# Mutating a nanobody against the KH domain of ribosomal protein uS3

The target is the KH type-2 domain of small ribosomal subunit protein uS3 from Anaplasma marginale.

Target sequence: LRSFVKKTFHHAAVSRVVIARKVDAVIINIHSARPGVIIGKKGTDIDRVKQKIAQMVNHDVELHIVEVK

Starting nanobody, numbered sequentially along the chain: QVQLVESGGGLVQAGGSLKVSCAASGRISSDWFMAWFRQAPGKEREFVSGIDASGIRLYADSVKGRFTISRDNTKNTVSLQMDSLKPEDTAVYYCAATSDYSDDVTEAEGYDYWGQGTQVTVSS

Folding the sequences together gives this model.
């Protein structure tokens, strides 16, 4: 899972991916120095990526991006 | 015409919690990126957190784990739950919105609409 996320967003300077499991959801925390590249892309790819992660973990998924300076 | 109105600011002791909310009125699209900025005395506005239309959340490193942003598209509101508050979180908190996504969603210059701000004060 972690490697899939890093490969998918490699162009956004992702430094690490942290996974947190909550009762109702899996939280994927993506640390990026260029968060606008992740968000600034039209949501076509990001929505597909979120759906694919949800299938991989069999839970609802929240994507959180953390700006790294 | 779009208007952003913040509410929920106040005084709280360190370690406490507070929730600020932003109500958007007018013709705001569900496609917009909405964000919170804050400005402490003598400092520039700094990005705190943002959320896009699909629920993707962005946090400044300094607030991740303590602040939670959420969005209700049916009410056109964005909320910021602030837990484990510290005196350094003291600032005027501004709601902002933009329809023009750029690499600079963390920079204030990219935002088309701004609220008037709500004061958050954290005492020790």

All structures and outcomes here are computed predictions, not measurements.

Candidate 1 carries I56->L/Y59->R/Y101->H. In the starting binder's CDR2, I56 packs against target I46, L63 and I65, while Y59 rests on target H64 and makes backbone hydrogen bonds with I65 and E67. In CDR3, Y101 covers target I39 and G40. The combination is predicted to weaken binding. No reliable binding geometry emerges, and no single mutation can be blamed.

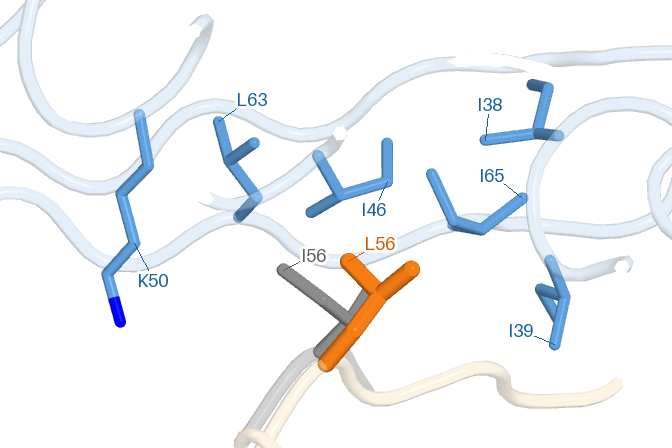
I56->L near target I46, L63 and I65, with the old side chain gray, the new one orange and target residues blue. In every panel, a dashed line is a polar contact in that particular model; only those that persist from model to model count as bonds in the text.

Candidate 2 applies G55->T/R57->K/Y101->I to the starting design. Binder G55 grazes target L63, and Y101 lies on target I39 and G40. Binder R57 forms a salt bridge with target E62, packs against H64 and pairs with the backbone of L63 and I65. Binding is predicted to strengthen, making this the best design so far. K57 preserves the arginine's contacts, T55 brushes target K50 and L63, and I101 retains target I39. Binder V105 also settles against target P35 and G36. Better CDR3 packing may contribute, but the mutations' effects cannot be separated.

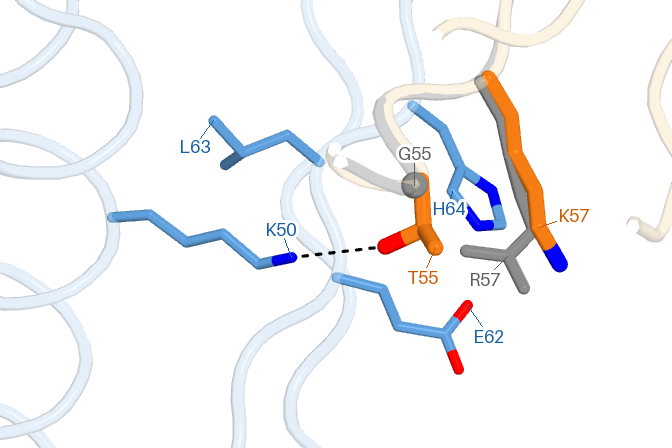
R57->K and G55->T beside target K50, E62, L63 and H64.

Candidate 3 introduces K57->H/Y59->L/D103->E. Binder K57 and D103 form salt bridges with target E62 and R34, respectively, and Y59 lies against target H64. The set is predicted to be deleterious, and the nanobody cannot be placed with confidence. Mostly neutral histidine may be a poor partner for E62, though either other mutation could be responsible.

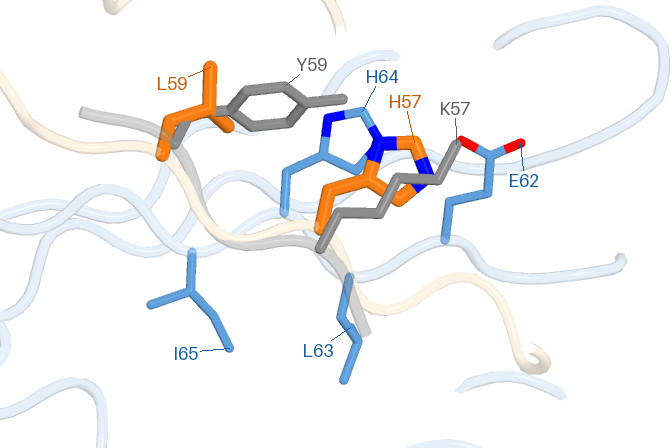
K57->H and Y59->L along target E62 through I65.

Candidate 4 makes the CDR3 mutation T106->L, at a threonine that touches and hydrogen-bonds to target E67. The prediction is weaker binding. Leucine packs against target P35 and E67 but has no hydroxyl to offer. The added nonpolar contact apparently does not repay the lost hydrogen bond.

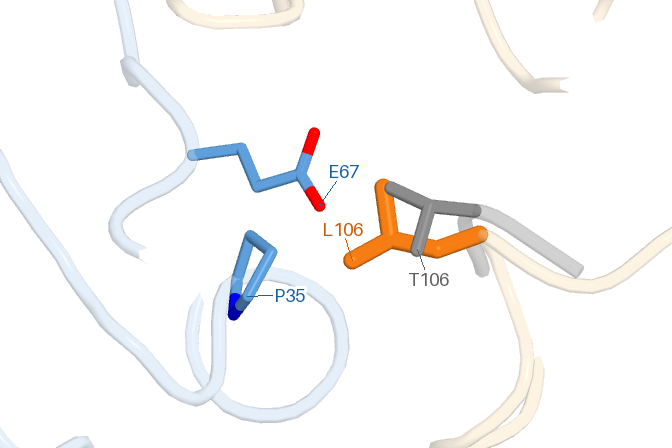
T106->L with target P35 and E67.

Candidate 5 tests Y59->V alone, replacing the ring that rests on target H64 beside the backbone bonds to I65 and E67. Valine is predicted to be deleterious. The modelled complex is too uncertain to assign contacts, but the result suggests that the side chain matters even where the hydrogen bonds come from the backbone.

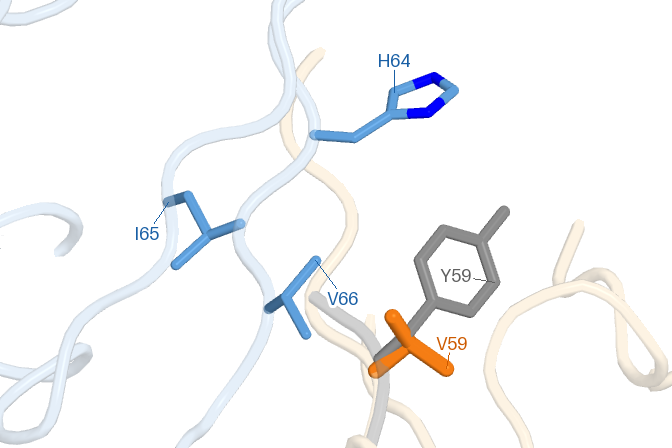
Y59->V near target H64, I65 and V66.

Candidate 6, I56->E, changes the binder residue nestled among target I46, L63 and I65. It is predicted to weaken binding greatly, and no dependable pose is found. The likely cost is stripping water from a carboxylate among hydrocarbon side chains that cannot hydrogen-bond to it.

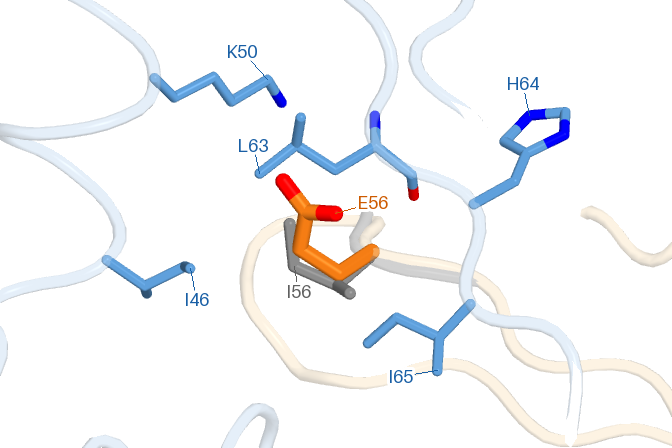
I56->E, laid onto the earlier design's pose, near target I46, K50, L63 and I65.

Candidate 7 makes I101->T where CDR3 leans on target I39. This is predicted to be strongly deleterious. With the resulting geometry uncertain, one can only infer that a smaller, more polar side chain covers I39 poorly.

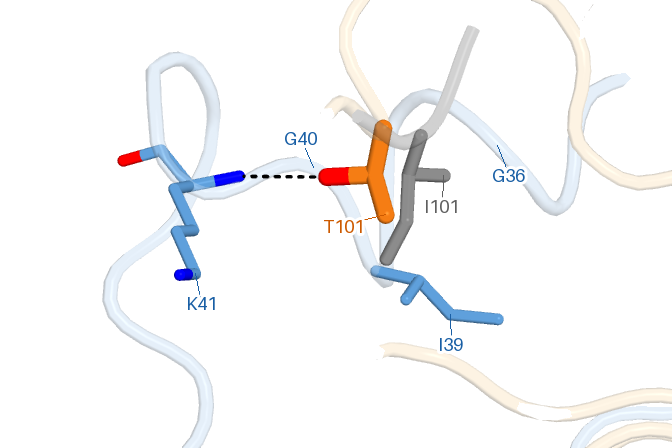
I101->T beside target G36, I39, G40 and K41.

Candidate 8 introduces D52->K at a CDR2 aspartate that only skims target I39. The charge reversal is predicted to strengthen binding greatly, and it joins the mutations of candidate 2 in the best design so far. K52 forms a salt bridge with target D47. Nearby, binder T55 gains packing against target K50 and E62 and a backbone bond with L63, while binder S54 loses its bond to target K50 and I56 leaves target I65. Replacing a negative charge near D47 with a long, positive side chain probably drives the gain.

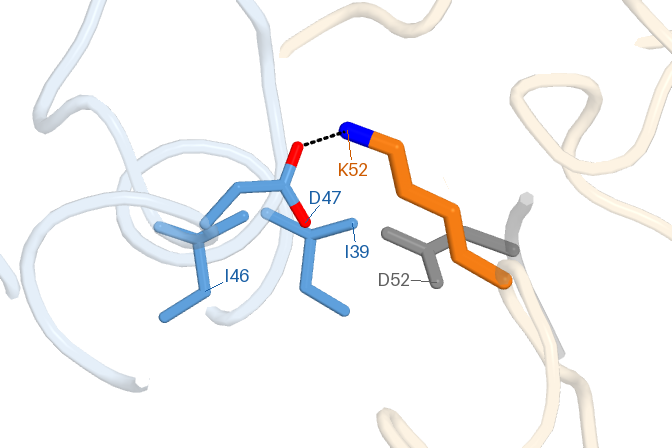
D52->K with target I39, I46 and D47.

Candidate 9 combines L58->V/Y59->P/S99->H. Binder L58 sits against target P35, I39 and I65, Y59 pairs with the backbone of target I65 and E67, and S99 grazes target K41. Predicted binding weakens sharply. V58 no longer reaches P35, P59 loses both backbone bonds, and H99 remains peripheral. Binder framework residues D61 and K64 also lose hydrogen bonds to the target. Proline is a plausible culprit, since it lacks the amide hydrogen used in strand pairing, but it is not tested alone.

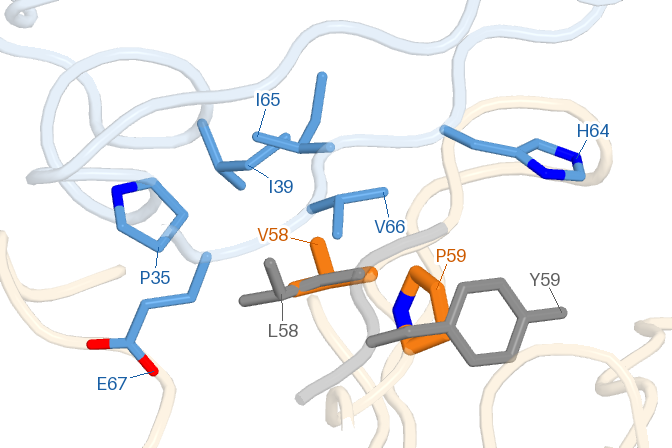
L58->V and Y59->P near target P35, I39, I65 and E67.

Candidate 10 carries T55->S/I56->L/S99->P. Binder T55 hydrogen-bonds to target K50 and L63 and packs against K50 and E62. Binder I56 touches target I46, and S99 lies at the edge of target K41. Together the mutations are predicted to be deleterious. S55 keeps the hydrogen bonds but loses the packing, P99 has no lasting contact, and L56 reaches target I39, I46, L63 and I65. Leucine's wider reach may be outweighed by the missing threonine methyl group or by proline's restriction of CDR3.

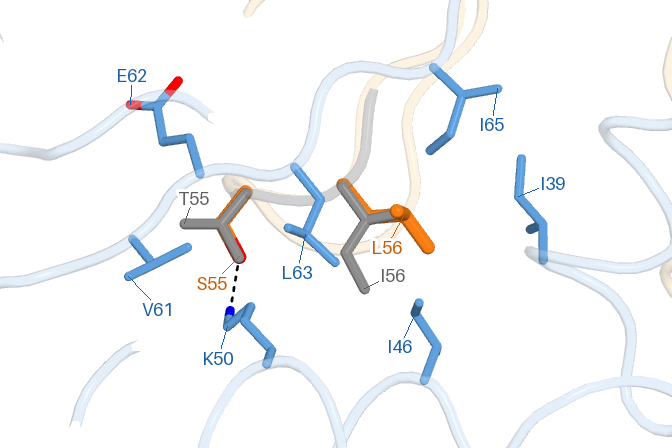
T55->S and I56->L among target I39, I46, K50, E62 and L63.

Candidate 11 makes I56->D, at the binder's contact with target I46. A large weakening of binding is predicted. D56 does form a salt bridge with target K50, and binder K52 gains a bond to the backbone of target I39. However, binder T55 loses its packing on K50, and D61 its backbone bond with target E67. As with glutamate, a charge seems ill suited to this hydrophobic patch, even with a partner nearby.

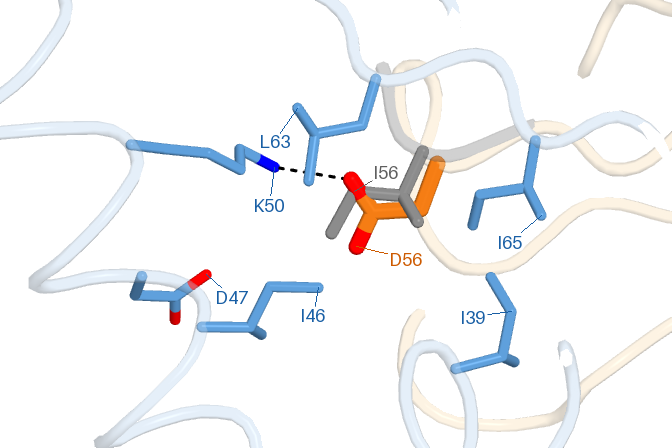
I56->D near target I46, D47, K50 and L63.

Candidate 12, T55->R, replaces the threonine lying against target K50 and E62 and bonded to K50 and L63. It is predicted to be deleterious. Arginine adds a salt bridge with E62 but gives up the hydrogen bond to K50, and binder K64 loses its bonds to target N29 and H64. Because binder K57 already pairs with E62, another positive charge may add too little to cover these losses.

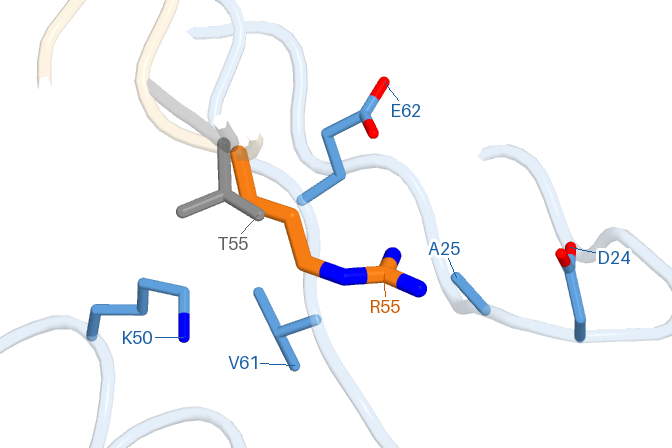
T55->R beside target K50, V61 and E62.

Candidate 13 alters CDR3 with D100->R/D103->E/A108->P. Of the old residues, only D103 steadily engages the target, through a salt bridge with R34. The trio is predicted to be beneficial and is carried into the best design so far. E103 keeps the bridge and adds packing against target G36 and V37, although binder T55, I101 and V105 each lose some packing. Glutamate's extra length may fit better. R100 and P108 make no stable target contact, but could contribute through charge or loop shape.

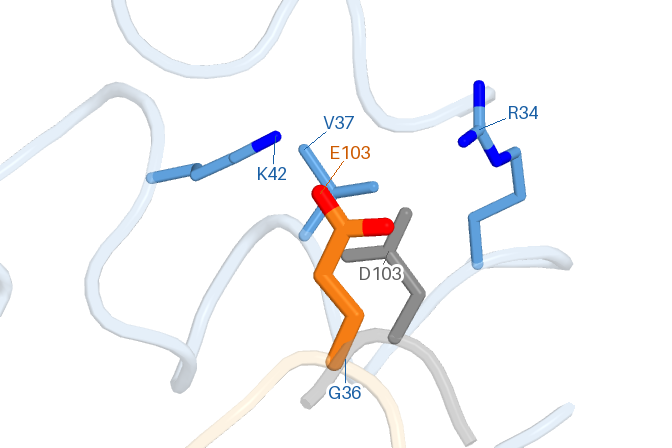
D103->E with target R34, G36, V37 and K42.

Candidate 14 introduces S29->D/W32->K/S99->H, at CDR1 and CDR3 positions with no persistent target contact. These mutations are predicted to weaken binding. The new residues also stay off the target, and binder T106 gains packing against target E67, so the contacts do not explain the result.

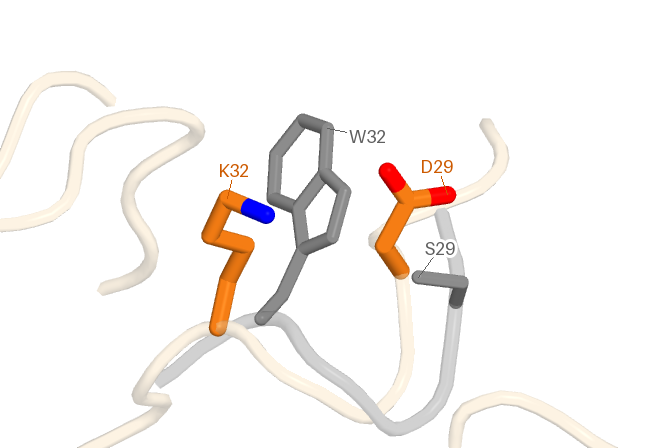
S29->D and W32->K, with no target residue close enough to draw.

Candidate 15 combines Y59->K/E103->R/V105->A. Binder Y59 pairs with the backbone of target I65 and E67, E103 engages target R34, G36 and V37, and V105 brushes target G36 and I39. The predicted effect is strongly deleterious. K59 keeps the backbone bonds, and A105 packs against G36 and I39 and bonds to the G36 backbone. R103, however, loses the salt bridge, as does binder K57 with target E62, and binder K64 loses its bond to target N29. Repulsion between R103 and target R34 is one likely contributor.

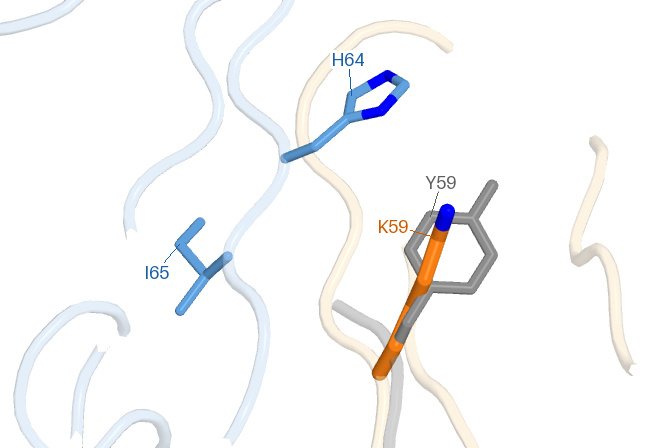
Y59->K near target H64 and I65.

Candidate 16 applies T55->V/K57->V/Y59->L along the CDR2 strand. All three positions pair with the target backbone, while T55 also hydrogen-bonds to target K50 and K57 bridges to target E62. Binding is predicted to weaken substantially. The backbone pairing survives, but both of those polar contacts vanish, along with binder K64's bond to target N29. This suggests that strand pairing needs support from complementary side chains.

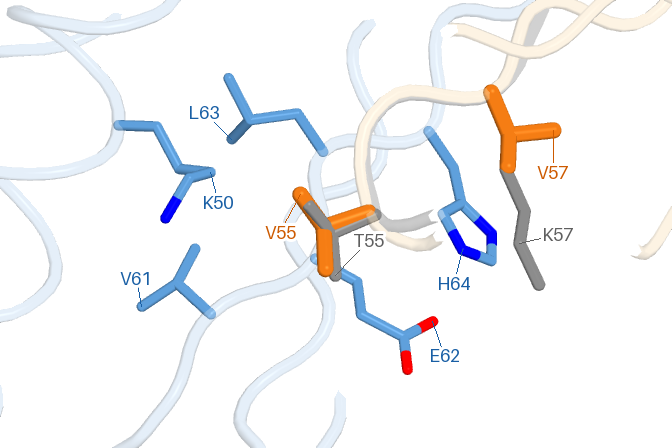
T55->V and K57->V beside target K50, E62, L63 and H64.

Candidate 17 makes S102->W at a CDR3 serine that lightly touches target G36 and G40. Tryptophan is predicted to be highly deleterious. It merely grazes G40, and neighbouring binder E103 loses its packing on target G36 and V37, although T55 and I101 regain contact with target K50 and G40, respectively. The bulky ring probably shifts the loop without finding a pocket of its own.

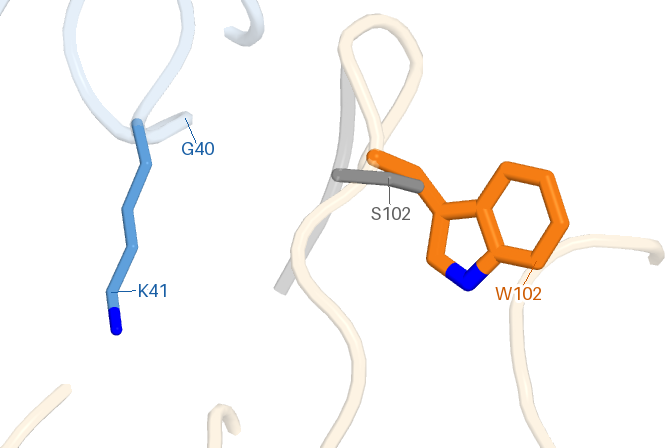
S102->W near target G40 and K41.

The best design overall is candidate 13, which carries D52->K/G55->T/R57->K/D100->R/Y101->I/D103->E/A108->P. Its interface is modelled with confidence, and it is predicted to bind much more strongly than the starting nanobody.

Final sequence: QVQLVESGGGLVQAGGSLKVSCAASGRISSDWFMAWFRQAPGKEREFVSGIKASTIKLYADSVKGRFTISRDNTKNTVSLQMDSLKPEDTAVYYCAATSRISEDVTEPEGYDYWGQGTQVTVSS

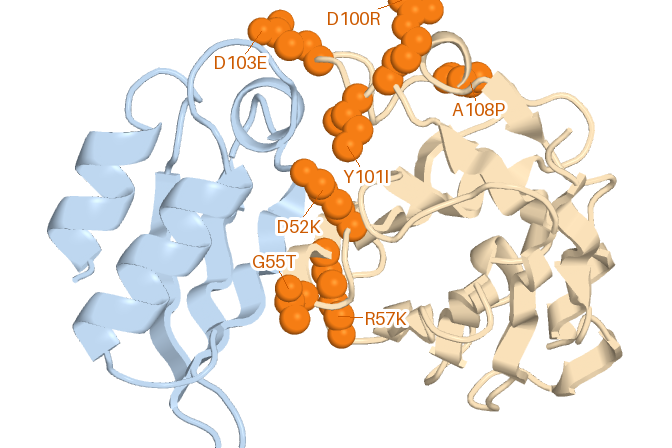
The final complex, with the target pale blue, the binder pale orange and side chains that differ from the start as orange spheres.

Against this target, the predictions favor a CDR2 strand whose positions 55, 57 and 59 pair with the backbone of target L63, I65 and E67, supported by framework D61 and K64. Hydrophobic binder residues F33, I56, L58 and I101 cover the patch formed by target P35, I39, I46 and I65. Around it, the favored charges are complementary: lysine at 52 for target D47, the clearest single gain, lysine at 57 for target E62, and an acid at 103 for target R34. Threonine suits binder positions 55 and 106, and every candidate that replaces Y59 fares worse. The predictions argue against acids at 56, threonine at 101 and a bulky ring at 102, and, less directly, against proline in the paired strand or removing the salt bridges.